# Fitting a nanobody to allophycocyanin

A cysteine in a helix, the usual anchor for a light-harvesting pigment, marks this site on the allophycocyanin alpha chain. Every structure and binding effect described here is computed, and none is measured.

Target sequence: SIVTKSIVNADAEARYLSPGELDRIKAFVTGGAARLRIAETLTGSRETIVKQAGDRLFQKRPDIVSPGGNAYGEEMTATCLRDMDYYLRLVTYGVVSGDVTPIEEIGLVGVREMYRSLGTPIEAVAQSVREMKEVASGLMSSDDAAEASAYFDFVIGKMS

Starting nanobody: QVQLQESGGGLVQPGGSLRLSCAASGYSISDYFMNWVRQAPGEGREWVSGIDGGSGATYYADSVKGRFTIARDNVKNTLYLLMDSLKSDDTAVYYCARIPHPGYFFGRFDYWGQGTQVTVSS

The two are predicted to dock like this:
């Protein structure tokens, strides 16, 4: 988090936190209510978000649910939706912490290299997260959606 | 209960070889995508290799391709990593990790072992 990162940086230089560092921590604290509200909305609506985003994804990418596709068949489709739920959960971790670091460290370890090696359609993975962003944005205020979008976009960017 | 237990780590000279094992219990590795992931001191975790427990198809990170071989024994329910031509930058804790299967639309490693230390130094 910004708090931990600021402390580690200050201690590495054997100094007290600077006024600039304290201002950033103050901004982080001040934004906490919005971050919690966003995370609560995403968590509370996670089933709706994943279901609707999945429907949208499969309509736009019928190839992945057709024979030969990575999500073809009832079991593979369920696995796809479970993976989408996982990415949504990572987004909530980023939102709550105000930091993309938990998203990257927990869930994106070598993911592009692994997907490339497996032949997983990375663009469909990115699209799945994009659809979740769109559904989620409709469940919150425009200001909250703009803040949440940064975390969805981080995941999308790691798949591009 | 799902458990993964790595073994076979140790100290080895550059150019040397090592075989890591991961004994799985509580599930059949034949139904899952099984992986090796490593973490060097002060670094993030790095995916090394994976194997489809059913088909036996194997996959490797570019950094280890040609030097490491992943294998599994479905009868013993054990995952292996044969490491040849070891270099100092292979020094890390090596973890066995599972991804839910079937499908290739992966999100997260759902179970991890405790890790085994590999140290490559002269």
């Amino acid at each position: 988090s910004i708090v931990t990162k600021s402390i580690v940086n200050a201690d590495a230089e054997a100094r007290y936190l600077s006024p600039g560092e304290l201002d950033r921590i103050k901004a982080f604290v001040t934004g906490g209510a919005a971050r919690l509200r966003i995370a609560e909305t995403l968590t509370g609506s996670r089933e709706t978000i994943v279901k609707q985003a999945g429907d949208r994804l499969f309509q736009k990418r019928p190839d992945i649910v057709s024979p030969g596709g990575n999500a073809y068949g009832e079991e593979m489709t369920a696995t796809c939706l479970r993976d989408m739920d996982y990415y949504l959960r990572l987004v909530t971790y980023g939102v709550v912490s105000g930091d993309v670091t938990p998203i990257e460290e927990i869930g994106l370890v070598g993911v592009r290299e692994m997907y490339r090696s497996l032949g997983t359609p990375i663009e469909a993975v990115a699209q799945s997260v994009r659809e979740m962003k769109e559904v989620a944005s409709g469940l919150m205020s425009s200001d909250d959606a703009a803040e949440a979008s940064a975390y969805f976009d981080f995941v999308i960017g790691k798949m591009s | 209960q799902v458990q993964l237990q790595e073994s076979g780590g140790g100290l080895v000279q550059p150019g040397g070889s090592l075989r890591l094992s991961c004994a799985a219990s509580g599930y059949s590795i034949s139904d899952y995508f099984m992986n090796w992931v490593r973490q060097a001191p002060g670094e993030g975790r790095e995916w090394v290799s994976g194997i489809d427990g059913g088909s036996g198809a194997t996959y490797y990170a570019d950094s280890v391709k040609g030097r490491f071989t992943i294998a599994r024994d479905n009868v013993k329910n054990t995952l292996y990593l044969l490491m040849d031509s070891l270099k100092s930058d292979d020094t890390a804790v090596y973890y066995c990790a599972r991804i839910p299967h079937p499908g290739y639309f992966f999100g997260r490693f759902d179970y991890w072992g405790q890790g085994t230390q590999v140290t490559v130094s002269s």

Each mutant makes one or more swaps in the parent, the best nanobody so far, and is compared with it.

## G103E

Problem: What does glutamate in place of glycine do in the binder's CDR3 loop?

Solution: Predicted binding is probably weaker, so the parent stays. Neither design can be placed reliably on the target, leaving no contacts to explain why.

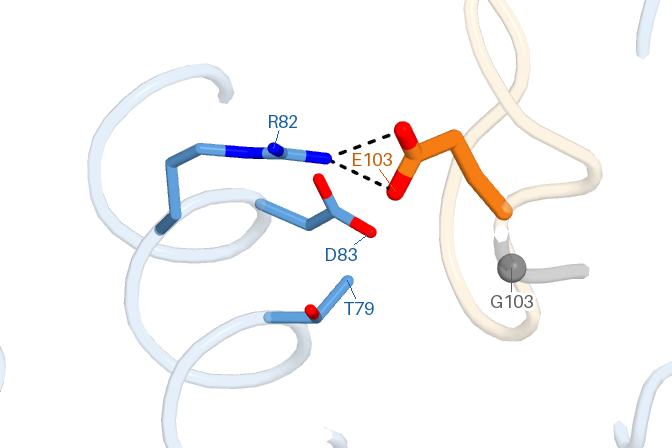
G103E near target Thr79, Arg82 and Asp83, with the parent overlaid on the new pose, the old side chain gray, the new one orange and target residues blue. Throughout, dashed lines are the polar contacts of just the one model drawn; the text goes by what most predictions agree on, which may be fewer bonds.

## P102H

Problem: What if histidine replaces the rigid proline next door?

Solution: This mutant is probably less likely to bind, by the model, and is dropped. Its placement remains too uncertain to interpret.

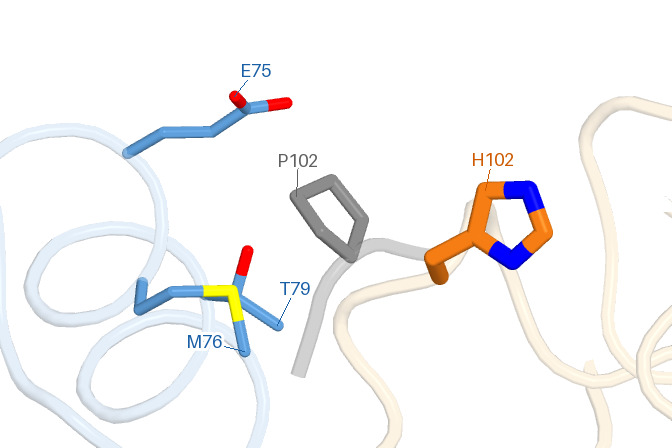
P102H beside target Glu75, Met76 and Thr79.

## N35W

Problem: How does bulky tryptophan compare with asparagine in CDR1?

Solution: The swap is predicted to be harmful, with some doubt, and is not kept. Again, no trustworthy pose offers a reason.

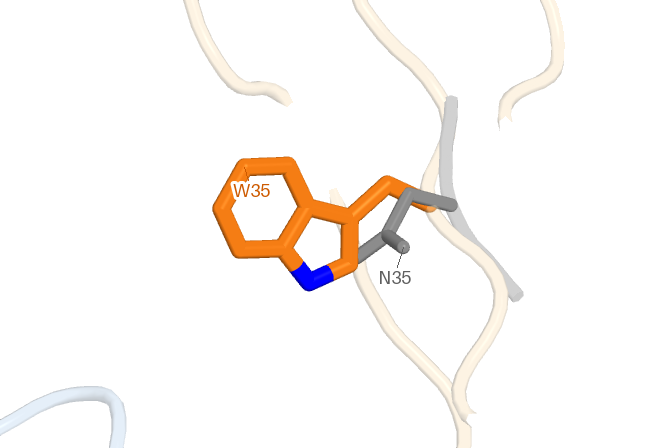
N35W, with the parent overlaid and no target residue near enough to draw.

## Y104M

Problem: What happens when a CDR3 tyrosine becomes methionine?

Solution: Predicted binding is far stronger, and this mutant becomes the parent. A well-defined pose emerges, with Met104 nestled against target Ile64, Asn70 and Pro121 and its backbone hydrogen-bonded to target Asp83. A flexible, nonpolar chain may settle here more easily than a rigid ring.

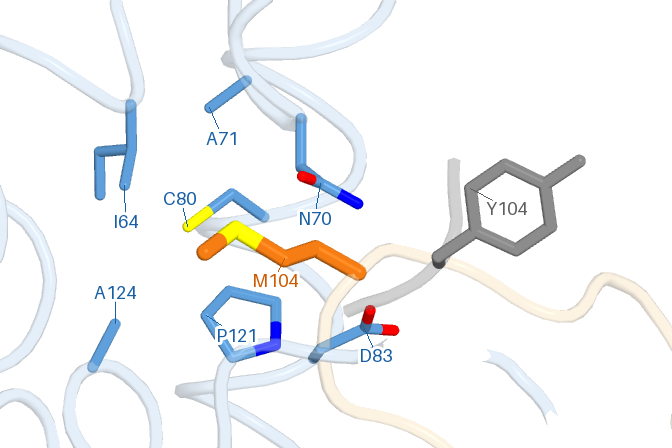
Y104M among target Ile64, Asn70, Asp83 and Pro121.

## H101D+P102M+F106A

Problem: What comes of putting an acid, a flexible chain and a small residue into CDR3 together?

Solution: The trio is expected to enhance affinity and is carried forward. Where His101 made a backbone hydrogen bond to target Arg82, Asp101 forms a salt bridge. Met102 reaches target Leu118, whereas proline had no steady partner. Ala106 keeps the backbone bond to target Tyr115, adds one to Asp83, and rests against Asp83 and Tyr87. Charge pairing and closer packing may both contribute, but no single swap can take the credit.

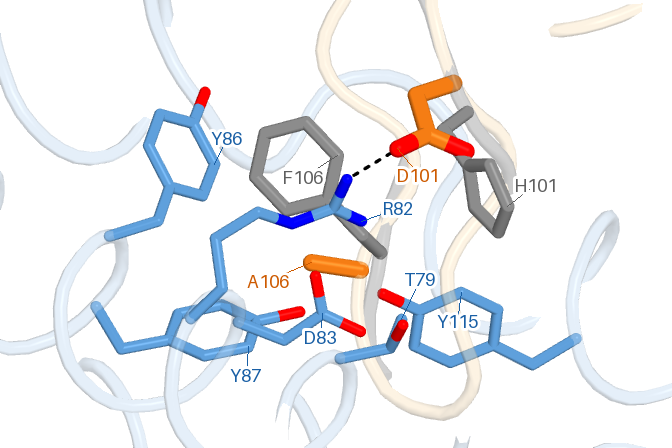
F106A and H101D with target Arg82, Asp83, Tyr87 and Tyr115.

## F109L

Problem: How does leucine compare with phenylalanine late in CDR3?

Solution: Predicted binding is slightly weaker, so phenylalanine stays. Leucine still touches target Val109 and adds Met114, but binder Ile99 loses that same methionine and other contacts shift. These exchanges may nearly cancel.

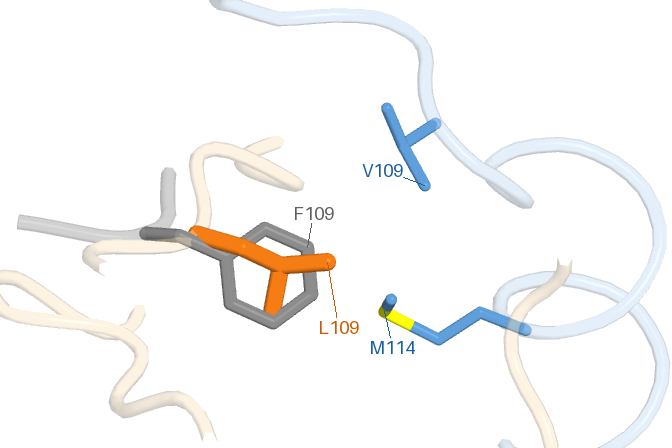
F109L next to target Val109 and Met114.

## D52M

Problem: What if a CDR2 aspartate gives way to methionine?

Solution: The swap is predicted to stabilize the complex and joins the parent. Aspartate had no lasting contact, while Met52 meets target Leu118, and binder Phe33 gains target Met114. A nonpolar side chain plausibly suits this greasy patch better than a charge.

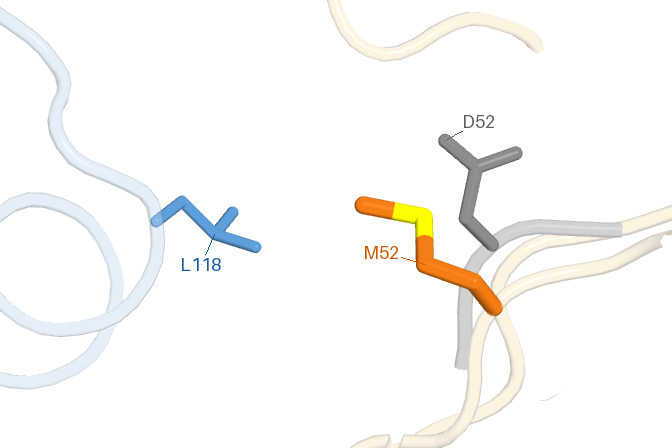
D52M near target Leu118.

## F105K

Problem: What does lysine do in place of Phe105, midway along CDR3?

Solution: It is predicted to destabilize the complex greatly and is discarded. The ring sat among target Leu57, Cys80, Pro121, Ala124 and Val125, with backbone hydrogen bonds to Asp83 and Tyr87. In a shifted pose, lysine loses those bonds and lies against target Tyr115, Leu118 and Thr120. The largely nonpolar pocket probably cannot accommodate a buried charge.

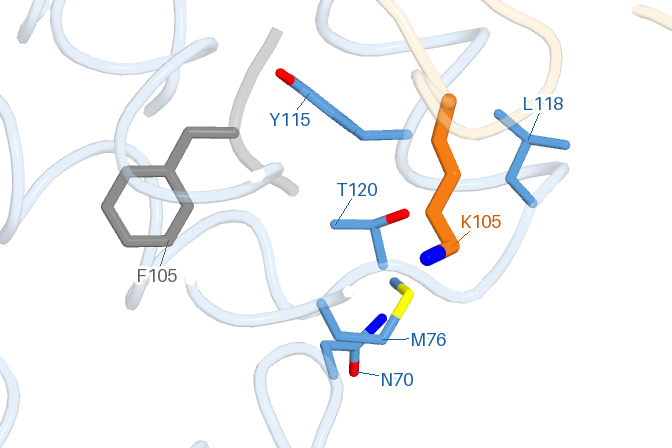
F105K near target Tyr115, Leu118 and Thr120, with the parent overlaid on the new pose.

## M104Y

Problem: With CDR3 now remodelled, what does restoring Tyr104 do?

Solution: It is expected to reduce affinity, so methionine remains. Tyrosine keeps the backbone bond to target Asp83 and trades Thr79 for Ile64, Ala71 and Pro121, while binder Trp47 and Met102 each lose a contact. Fitting the ring may unsettle the interface elsewhere.

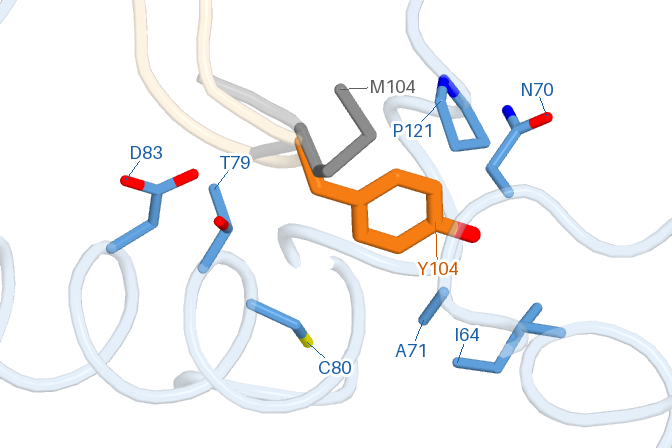
M104Y among target Ile64, Asn70, Ala71, Cys80 and Pro121.

## M104Y+G107P+R108K

Problem: What if that tyrosine arrives with a proline and a lysine in CDR3?

Solution: The mutant is less likely to bind, by the model, and is set aside. Tyr104 hydrogen-bonds to the backbone of target Ala124 and Val125 but loses its bond to Asp83. Pro107 gains packing yet gives up glycine's backbone bond to target Tyr115. Lys108, like arginine, sits near the positive target Arg89. The lost bonds may matter, though the effects cannot be separated.

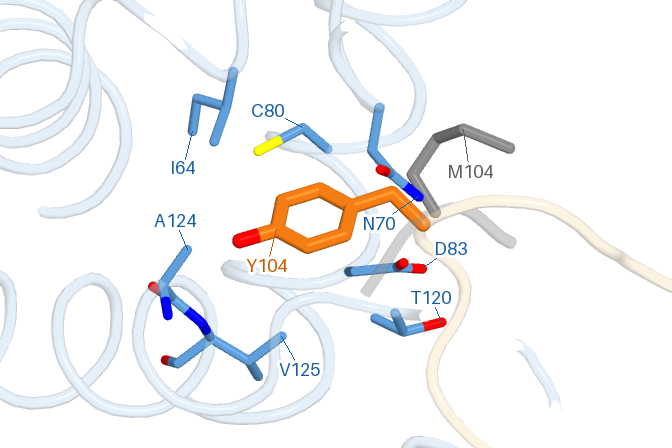
M104Y in the combined mutant, with target Asn70, Cys80, Ala124 and Val125.

## M102L

Problem: How does branched leucine compare with Met102 in CDR3?

Solution: Predicted binding is weaker, and the parent stands. Leucine retains target Leu118 but no longer reaches Tyr115, and binder Val37, Trp47 and Met52 lose contacts too. Methionine's longer reach may be the difference.

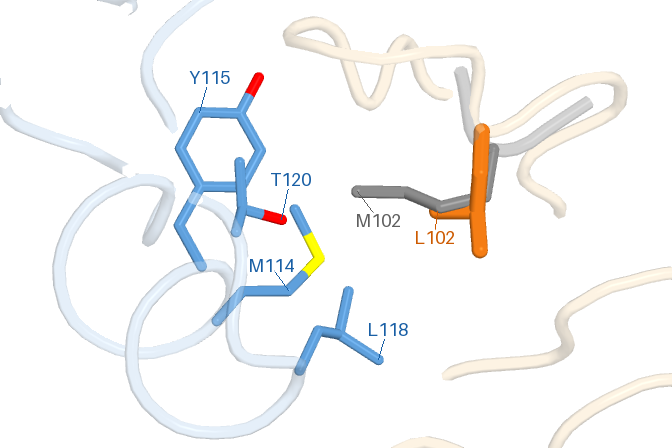
M102L beside target Tyr115 and Leu118.

## F33L+M102L+F105Y

Problem: What follows when Leu102 is joined by leucine in CDR1 and tyrosine in the pocket?

Solution: The combination is predicted to be harmful and is not adopted. Leu33 loses target Met114 and only grazes Leu118, while Leu102 leaves target Tyr115 and Leu118. Tyr105 gains a hydrogen bond to target Ser128 but loses the backbone bond to Tyr87. Since M102L is unfavorable alone, the other swaps' shares are unclear.

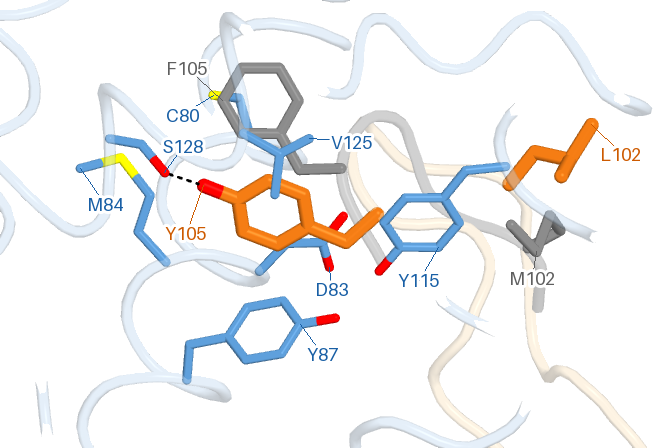
F105Y and M102L with target Asp83, Tyr87, Tyr115 and Ser128.

## F33Y

Problem: What does adding a hydroxyl to Phe33 in CDR1 do?

Solution: It is expected to reduce affinity sharply, so phenylalanine is retained. Both rings lie against target Met114 and Leu118, though binder Met52, Met104 and Phe105 each lose a contact. Burying a polar hydroxyl may be costly, but the contacts hardly explain so large an effect.

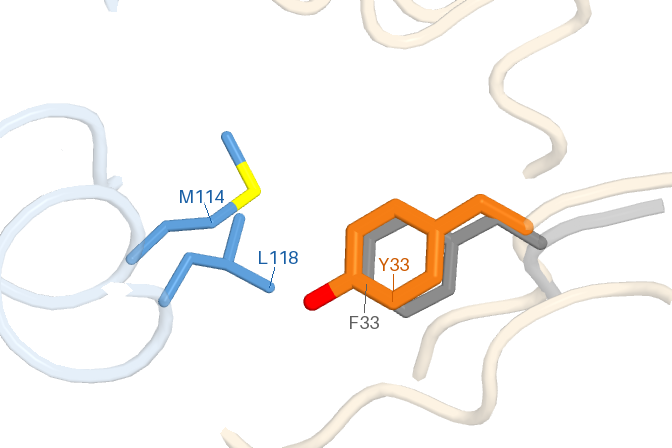
F33Y against target Met114 and Leu118.

## D101K+G103N+A106G

Problem: What happens when CDR3 reverses a charge, gains one side chain and sheds another?

Solution: The mutant is far less likely to bind, by the model, and is dropped. Lys101 replaces the salt bridge to target Arg82 with a close pair of positive charges. Asn103 hydrogen-bonds to target Asp83, which glycine only brushed, but Gly106 loses alanine's packing against target Asp83, Tyr86 and Tyr87. Repulsion and lost packing are both plausible causes.

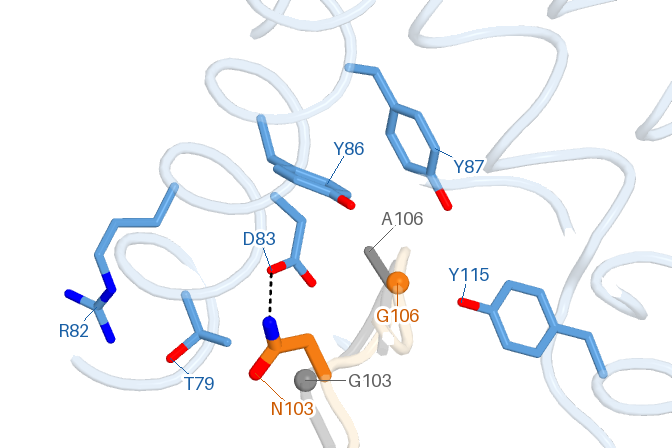
A106G and G103N near target Arg82, Asp83, Tyr86 and Tyr87.

## G107F

Problem: What if a large aromatic residue replaces Gly107 in CDR3?

Solution: The swap is predicted to be helpful and enters the parent. Phe107 preserves the backbone bond to target Tyr115 and adds packing against Met114, Tyr115 and Leu118. Binder Phe33 and Met52 give up contacts on that patch, so the new ring may cover it more effectively.

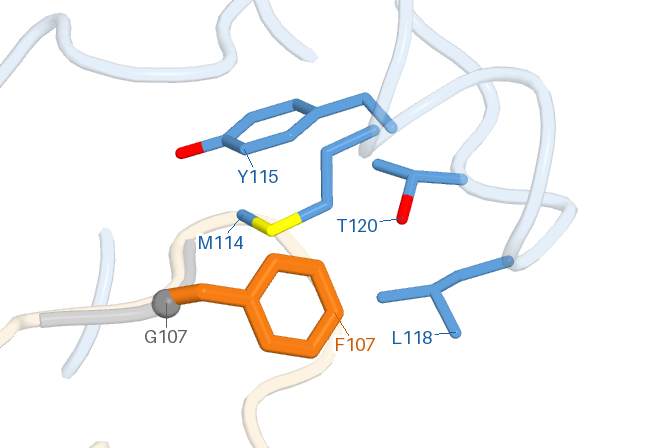
G107F with target Met114, Tyr115 and Leu118.

## A106G

Problem: What does removing just the methyl group of Ala106 in CDR3 do?

Solution: Predicted binding is far weaker, so alanine stays. Glycine makes backbone bonds to target Asp83 and Tyr115, but the packing against Asp83, Tyr86 and Tyr87 disappears. The methyl probably fills a small hollow and may also steady the loop.

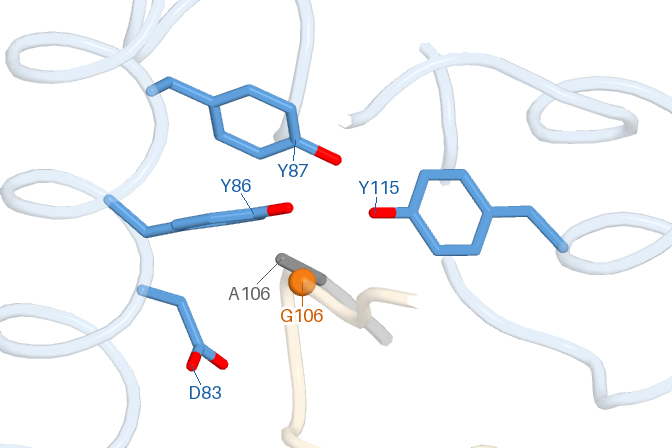
A106G among target Asp83, Tyr86, Tyr87 and Tyr115.

## D52M+H101D+P102M+Y104M+F106A+G107F

These swaps make up the best design overall, with a confidently modelled interface and far stronger predicted binding than the start.

Final nanobody: QVQLQESGGGLVQPGGSLRLSCAASGYSISDYFMNWVRQAPGEGREWVSGIMGGSGATYYADSVKGRFTIARDNVKNTLYLLMDSLKSDDTAVYYCARIPDMGMFAFRFDYWGQGTQVTVSS

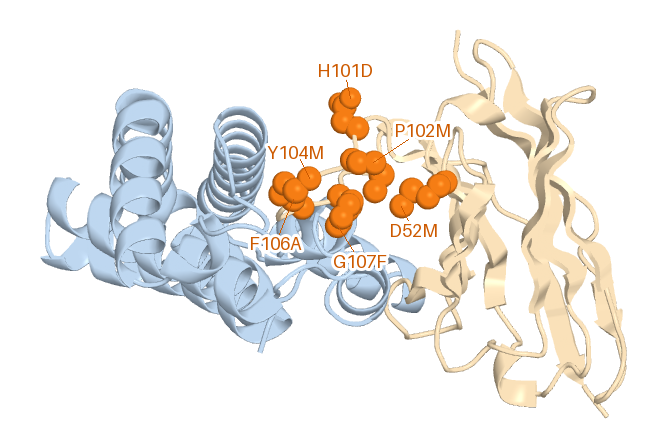
The whole final complex, with the target pale blue, the binder pale orange and side chains that differ from the start as orange spheres.

## What does this target want?

The predictions favor a nonpolar CDR3 stretch whose backbone hydrogen-bonds to target Asp83, Tyr87 and Tyr115. On the binder, that means flexible methionine at 104, phenylalanine in the pocket at 105, small alanine at 106 and phenylalanine at 107, over target Met114 and Leu118.

Around this core, they prefer methionine to leucine at binder position 102 and phenylalanine to tyrosine at 33. Binder Met52 and Asp101 come from favorable mutants, though neither keeps a steady contact in the final model. Framework residues Val37, Arg45 and Trp112 add packing around target Val109.

The predictions disfavor lysine at binder position 105, tyrosine at 104 and glycine at 106. Less certainly, since the evidence comes from combined swaps, they also disfavor proline at 107 and a positive charge facing target Arg82.